# Fitting a minibinder to a rhodanese-like domain

Recognizing a protein surface that mixes oily and charged side chains poses a double problem. Nonpolar groups gain from being covered, while polar groups pay for the water they lose unless a partner is there to replace it. The site in this case, on a rhodanese-like domain-containing protein from Bacteroidota, was such a surface, and the binder was a helical miniprotein of 89 residues. All structures and effects on binding described here were computed, not measured.

Target sequence: MKTLLKFTATIFFTFLAFSSIYAQNIAQISPVRAKLMARNGALMIDVREVDEVKALAYDVDGIVNIPLSEFKNRLNEIPHDKTIIVACRSGNRSNQAAKILSKNGYSDISNMEGGMMAWQAKKLEVISAGVSSKKACCSDPNSKNCKPDGTCKKPSKRKRNKKNK

Starting binder: DPRVVMAFIEAAEAIAEYEEMRRRAKSPEAREELKQRLIPVLDGYADQIEPILEEMAEEVRRRGGGEEGLREIEEIWNMFIKMAMPVRQ

A model of the two together, with the target as the first chain:
């Protein structure tokens, strides 16, 4: 045990030295890993423009939208003591946002590779614009809660993609 | 799969070692440096586990397995993430 701990500590120091050479603390992660990290306390930030998010949103509790165009000016909204996951449509804009975070003292940053495109390819949950709660109306076509235009009688709720749950 | 089990054990040992070193650290800056060193280590174990779990999920799909088998694999993945996330605070 003591010998293993000493070897582990030595490897730990050596690994961190190599990490300083190779990376700026930005991990590239899959959509499934991002979903589970967000479930377990990470802050997921969608850096797409507001209109993109209104049309199709990640169904992630606690997700925040800070468009890349405003990102540098809104860093004060982003806590330094959380794991940060950035996401966009394809992974490009979020990678740029991750670099901004790295240059501004954020220590635990992940970029979700492939963005919304990869998220949908994995059939993970999304919220689509202009539809009521799918569970209340769309999953039961005989529901009396559905209006003729396909929305719920209550104020509209975003549609959920149930296949990935 | 013994590879997933070994990665869990090694990650848990790394966390335990980190907690011991963090307790002995003299300053908040030293604790932050230890955390920054741990994060890539835990990401490394996640990178080992994820492709194995994806292979298991693909096998479930090939056998015509239902959503139950896929959900069980996701819960294994969630167990690892849940173990690793608190130290990243």
């Amino acid at each position: 045990m003591k010998t293993l701990l000493k070897f582990t500590a030595t490897i730990f120091f050596t690994f961190l030295a190599f990490s300083s050479i190779y990376a700026q603390n930005i991990a590239q992660i899959s959509p499934v890993r991002a979903k589970l990290m967000a479930r377990n306390g990470a802050l997921m930030i969608d850096v797409r423009e507001v209109d993109e998010v209104k049309a199709l949103a990640y169904d992630v509790d606690g997700i925040v939208n800070i468009p890349l165009s405003e990102f540098k000016n809104r860093l004060n909204e982003i806590p330094h003591d959380k794991t940060i996951i950035v996401a966009c449509r394809s992974g490009n804009r979020s990678n740029q946002a991750a670099k901004i975070l790295s240059k501004n003292g954020y220590s635990d940053i992940s970029n979700m590779e492939g963005g919304m495109m990869a998220w949908q390819a994995k059939k993970l949950e999304v919220i689509s614009a202009g539809v009521s709660s799918k569970k209340a109306c769309c999953s039961d076509p005989n529901s009396k809660n559905c209006k003729p235009d396909g929305t719920c009688k209550k104020p509209s709720k975003r549609k959920r993609n149930k296949k990935n749950k | 799969d013994p590879r997933v089990v070994m990665a869990f054990i090694e990650a848990a040992e790394a966390i335990a070692e980190y907690e011991e070193m963090r307790r002995r650290a003299k300053s908040p800056e030293a604790r932050e440096e230890l955390k920054q060193r741990l994060i890539p280590v835990l990401d490394g174990y996640a990178d080992q586990i994820e492709p194995i779990l994806e292979e298991m999920a693909e096998e479930v799909r090939r056998r015509g397995g239902g959503e139950e088998g896929l959900r069980e694999i996701e819960e294994i993945w969630n167990m690892f993430i849940k173990m690793a996330m608190p130290v990243r605070q």

The site centered on a target helix carrying the nonpolar L36 and M37, the basic R33, K35 and R39, and the neutral, polar N40. Nearby lay the target's S30, A42, T83, S107 and D108. The binder met this surface with its second and third helices. Each design was made from the running best, initially the starting binder, and compared with it.

## Design 1: position 12

The binding call for A to R at position 12 was a predicted gain, and this design became the running best.

The position lay on the binder's first helix, and neither the alanine nor the arginine made a lasting contact with the target. Arginine adds positive charge and a long, water-friendly side chain, so an indirect effect on the binder was possible, but the contacts did not explain the gain.

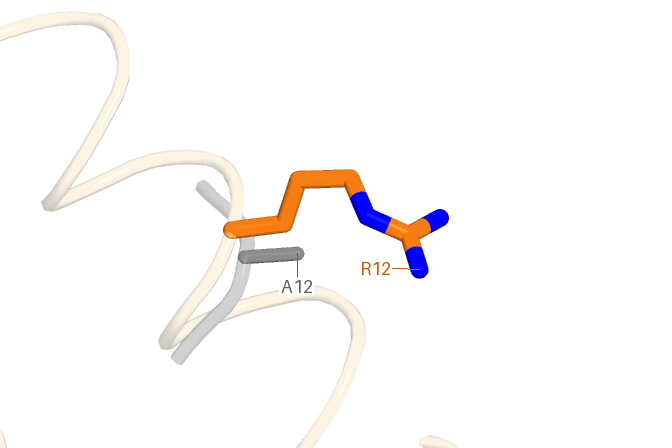
The swap of A to R at position 12, with the old side chain in gray and the new in orange; target residues, blue in these close-ups, are too distant to appear here. Only one of the repeated predictions is pictured each time, with dashes for its possible hydrogen bonds; the text counts only contacts that most of the models share.

## Design 2: position 77

With W to F at position 77, the complex was predicted to form more readily. The swap was carried forward alongside the binder's R12.

This third-helix tryptophan had rested against the target's R33 and L36, and phenylalanine kept both partners. An aromatic ring suits such a spot because it can cover a leucine and lie along an arginine side chain. The smaller ring may have fitted more comfortably, and it had no indole NH to satisfy, although the unchanged contacts left that an inference.

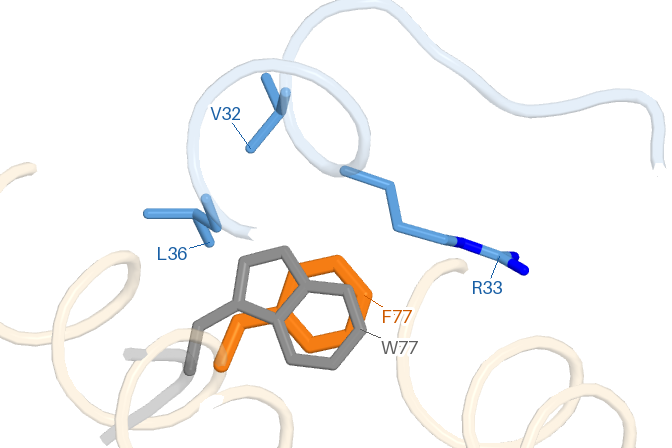
W to F at position 77, beside the target's V32, R33 and L36.

## Design 3: position 50

Next came E to D at position 50. Predicted affinity worsened sharply, and the running best kept its glutamate.

From the second helix, the binder's E50 had formed a hydrogen bond to the target's S30. With aspartate, the binder could no longer be placed reliably on the target, so there were no new contacts to interpret. Aspartate has the same charge but is one methylene shorter, which suggested that the carboxylate had to be held at a particular distance from the helix.

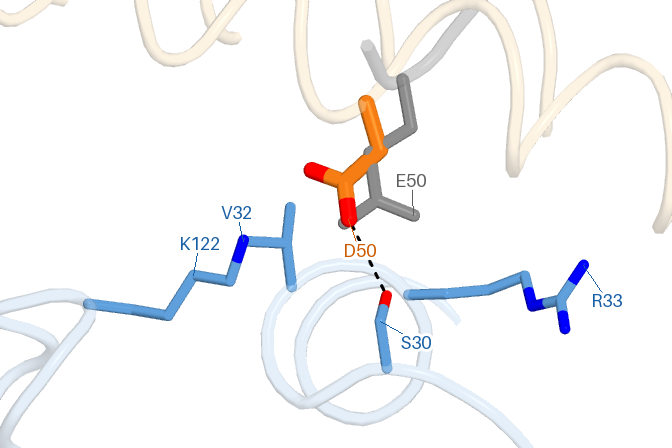
E to D at position 50, near the target's S30, V32, R33 and K122.

## Design 4: position 78

Introduced into the binder, N to Y at position 78 compromised the predicted affinity, and it was not kept.

The asparagine, on the third helix, had both touched the target's L36 and hydrogen-bonded to its N40. Tyrosine preserved only the contact with the leucine, and the binder's E74 lost its own contact with that residue. A compact amide can pair with another amide at close range, whereas tyrosine holds its hydroxyl at the far end of a rigid ring. The missing hydrogen bond and the disturbed neighbor were both plausible causes.

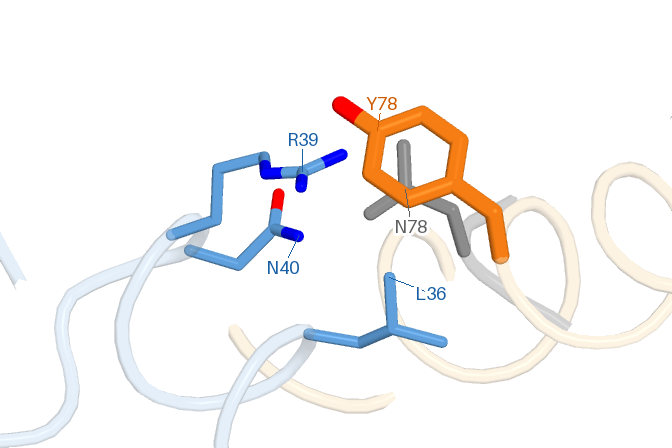
N to Y at position 78, facing the target's L36, R39 and N40.

## Design 5: position 50

For E to M at position 50, the computed call was a large loss of binding. The running best was unchanged.

The glutamate's hydrogen bond to the target's S30 gave way to a complex with no dependable arrangement. Methionine has roughly the reach of glutamate, but its thioether is uncharged and a poor hydrogen-bond acceptor. Taken with the aspartate result, this implied that neither length nor charge sufficed alone.

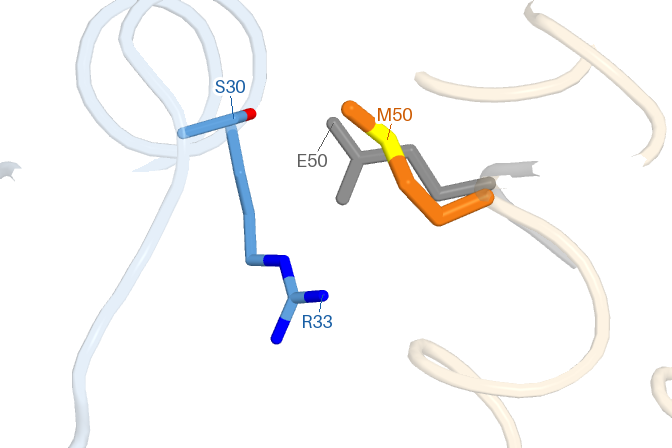
E to M at position 50, overlaid on the earlier design's pose near the target's S30 and R33.

## Design 6: position 36

When the binder underwent Q to Y at position 36, its complex was expected to form about as readily as before. The running best retained glutamine.

Both side chains leaned from the second helix against the target's S107, a loop residue. The aromatic ring gained no additional steady partner. This part of the interface apparently had room for more bulk but offered little in return.

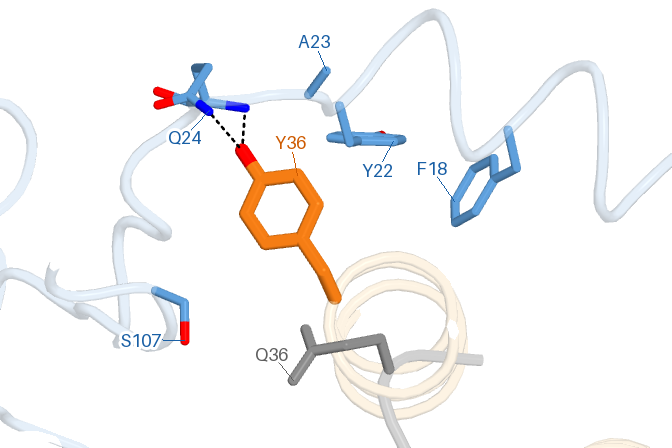
Q to Y at position 36, with the target's F18, Y22, A23, Q24 and S107.

## Design 7: position 85

The next swap was M to H at position 85. Modelled affinity fell steeply, and the methionine stayed.

Near the end of the third helix, the binder's M85 had nestled among the target's M37, N40, A42 and T83. The histidine design yielded no trustworthy bound structure. A flexible, nonpolar chain can adapt to an irregular, partly oily surface, while an imidazole is flat, rigid and polar. A mismatch in shape, polarity or both probably accounted for the loss.

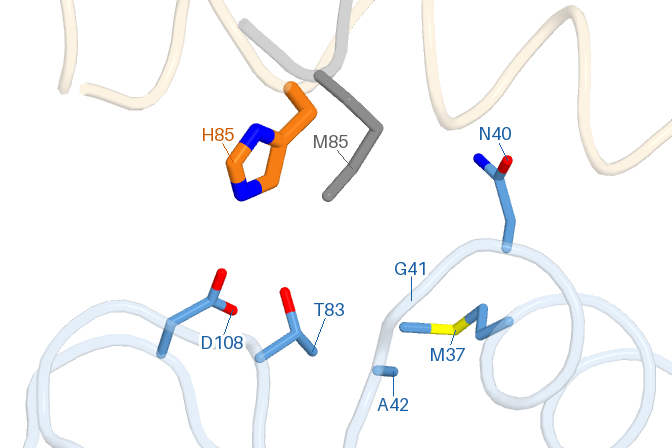
M to H at position 85, among target residues including M37, N40, A42 and T83.

## Design 8: positions 47, 50 and 77

Introduced together, D to A at position 47, E to R at position 50 and F to L at position 77 severely compromised the predicted affinity. None was carried forward.

The binder's D47 had formed a salt bridge with the target's R33, its E50 had bonded to the target's S30, and its F77 had covered the target's R33 and L36. Afterward, the binding geometry was uncertain. Removing two acids and adding a base near a target arginine looked electrostatically unfavorable. The earlier results at position 50 made that swap a suspect, but the three effects could not be separated.

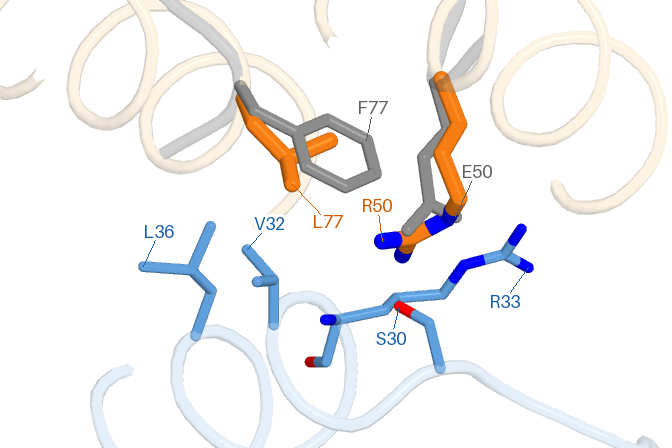
E to R at position 50 and F to L at position 77, superimposed on the earlier design's pose with the target's S30, V32, R33 and L36.

## Design 9: position 88

The binding call for R to K at position 88 was a heavy predicted loss, so arginine remained.

At the tip of the third helix, the binder's R88 had lain against the target's D108 and formed a salt bridge with it. With lysine, no convincing placement of the binder emerged. Both residues are positive, but arginine reaches farther, and its planar guanidinium can engage both oxygens of a carboxylate. The site therefore seemed to need that geometry as well as the charge.

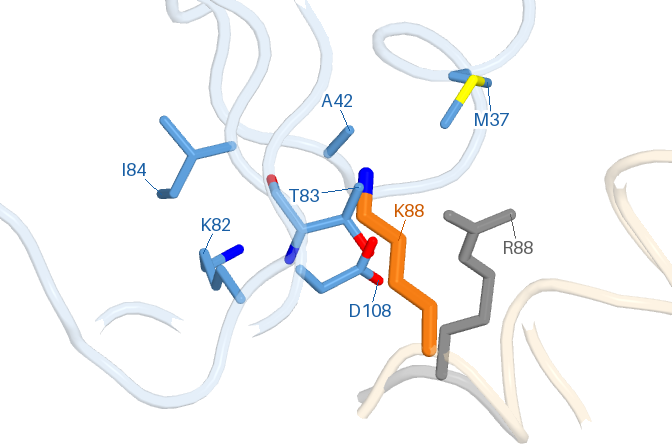
R to K at position 88, laid over the earlier design's pose near target residues including M37, T83 and D108.

## Design 10: position 47

With D to N at position 47, the complex was predicted to form about as readily as that of the running best, which kept its aspartate.

The salt bridge from this second-helix residue to the target's R33 became a neutral hydrogen bond to the same arginine. Asparagine is nearly the same shape as aspartate and retains an oxygen that can accept a hydrogen bond. A well-placed acceptor evidently could serve here without a full negative charge.

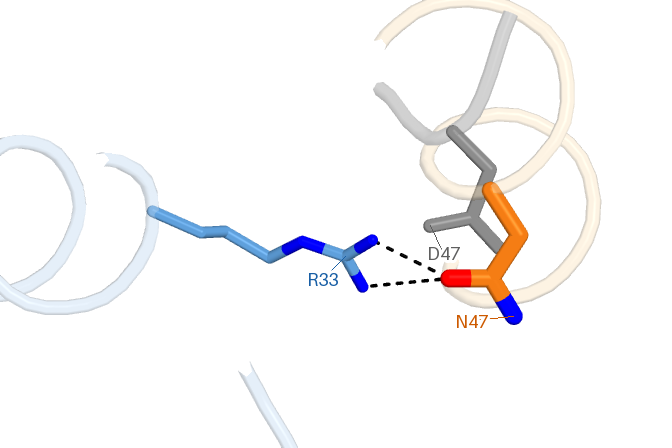
D to N at position 47, opposite the target's R33.

## Design 11: positions 36, 37 and 47

This design combined Q to Y at position 36, R to I at position 37 and D to W at position 47. Computed affinity worsened greatly, and all three swaps were dropped.

These second-helix residues had met the target's S107, F18 and R33, respectively, but the new design lacked a well-defined docking arrangement. Since the tyrosine had been tolerated alone, suspicion fell on the other swaps or on the combination. Tryptophan at position 47 offered bulk without the accepting oxygen that aspartate and asparagine shared, though its effect was not isolated.

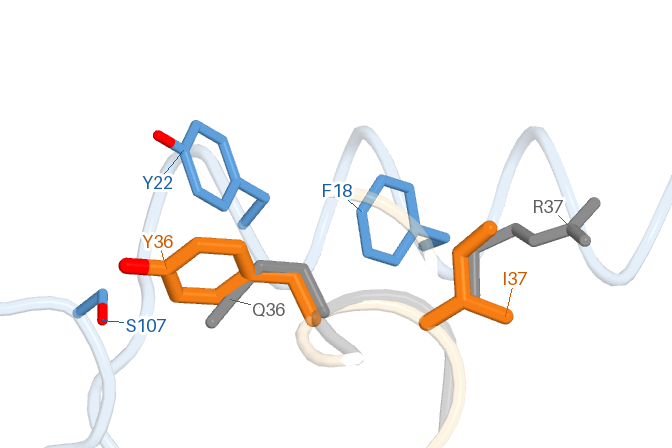
Q to Y at position 36 and R to I at position 37, overlaid on the earlier design's pose beside the target's F18, Y22 and S107.

## Design 12: positions 74, 77 and 81

Introduced into the third helix, E to P at position 74, F to L at position 77 and I to P at position 81 gave a much weaker predicted affinity. The running best stood.

The binder's E74 had formed a salt bridge with the target's K35, and its I81 had touched the target's M37 and N40. Together with the binder's F77, both had also covered the target's L36. No reliable complex was obtained after the swaps. Proline lacks the backbone NH that a helix needs, so two of them may well have distorted this whole binding face. The leucine's own effect remained unknown.

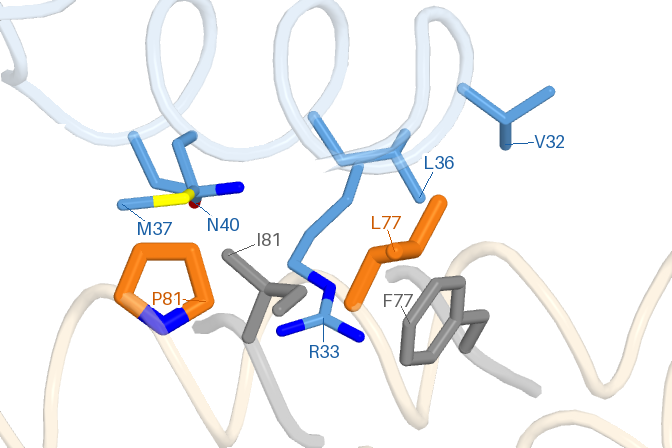
F to L at position 77 and I to P at position 81, set on the earlier design's pose against the target's V32, R33, L36, M37 and N40.

## Design 13: position 50

For E to V at position 50, the predicted call was a large loss of binding, and glutamate was again retained.

Valine had no group that could replace the hydrogen bond to the target's S30, and the binder's position on the target became unclear. Short, nonpolar and branched close to the backbone, valine also suits helices poorly. The simplest reading of all the single swaps here was that the position needed reach and a carboxylate together.

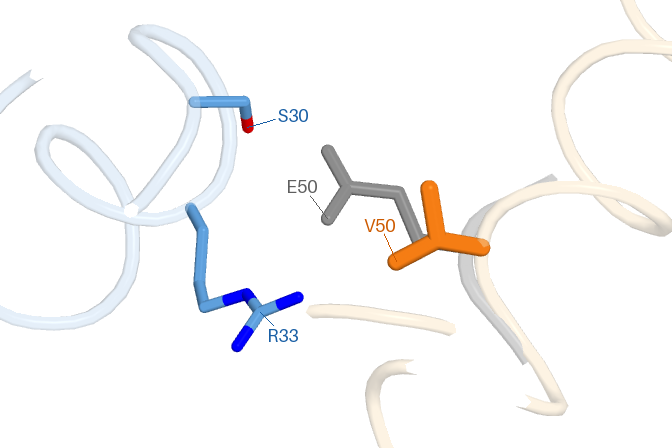
E to V at position 50, superimposed on the earlier design's pose near the target's S30 and R33.

## Design 14: positions 32, 43 and 86

When the binder underwent E to R at position 32, D to N at position 43 and P to K at position 86, its complex was predicted to form more readily. This design became the running best.

On the second helix, the binder's D43 had only grazed the target's A27 and R33, whereas asparagine formed a hydrogen bond to that arginine. The binder's E32 had brushed the target's S107, and its replacement found no regular partner. Position 86 made no persistent contact either way, and the binder's I81 lost touch with the target's N40.

The new hydrogen bond may have helped, as may removing a proline from the end of the third helix. The swaps also made the binder more positive. Because they came together, none could be credited alone.

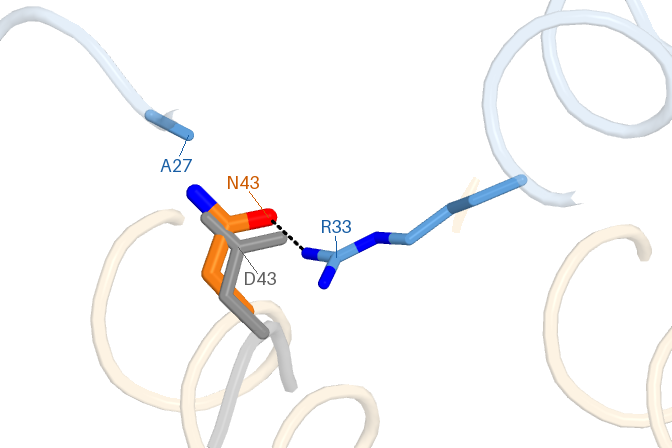
D to N at position 43, next to the target's A27 and R33.

## Design 15: positions 39, 54 and 78

Here the swaps were I to N at position 39, E to A at position 54 and N to L at position 78. Predicted affinity dropped sharply, and none was kept.

At position 39, the isoleucine's contact with the target's D108 became a hydrogen bond. Alanine at position 54 gave up a glancing contact with the target's K122. Leucine at position 78 only skimmed the target's L36 and N40, losing the asparagine's close fit and hydrogen bond. The binder's Q36 also lost a hydrogen bond to the target's S107.

One new polar contact evidently did not offset the rest. The loss at position 78 echoed the tyrosine design, although it could not be singled out as the cause.

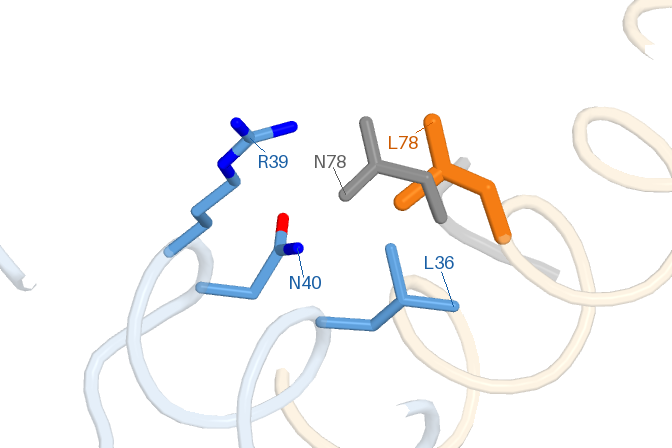
N to L at position 78, facing the target's L36, R39 and N40.

## The resulting binder

Design 14 was the best overall, with a confidently modelled interface and far better predicted binding than the start. It carried A to R at position 12, E to R at 32, D to N at 43, W to F at 77 and P to K at 86.

Final binder: DPRVVMAFIEAREAIAEYEEMRRRAKSPEARRELKQRLIPVLNGYADQIEPILEEMAEEVRRRGGGEEGLREIEEIFNMFIKMAMKVRQ

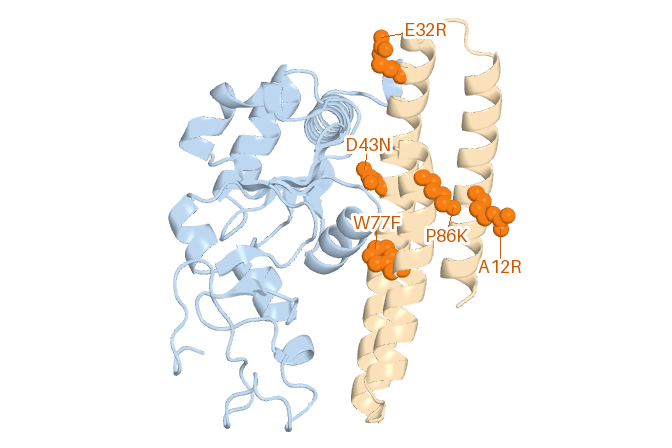
The whole final complex, with the target in pale blue, the binder in pale orange and the side chains that differ from the start as orange spheres.

## What this target wants from a binder

The predictions favored an intact third helix presenting nonpolar side chains to the target's L36 and M37. On the binder, that meant phenylalanine in preference to tryptophan at position 77, and flexible methionine at 85. Isoleucine at 81 lay between them, though it was never varied alone.

Around this core, the predictions favored polar groups of specific shape. The binder needed glutamate at 50 for the target's S30 and arginine at 88 for its D108, and did best with a compact amide at 78 for its N40. The target's R33 accepted aspartate or asparagine from binder position 47, and in the final design also bonded to the binder's N43. The binder's E74 paired with the target's K35 and R39, while binder position 36 tolerated either glutamine or tyrosine.

The predictions argued against shortening or removing the acid at binder position 50, and against tyrosine at 78, histidine at 85 and lysine at 88. Prolines within the binding helix also looked unwise, although they were tested only in combination. Keeping a charge was no guarantee of keeping predicted affinity, since reach and shape appeared to matter too.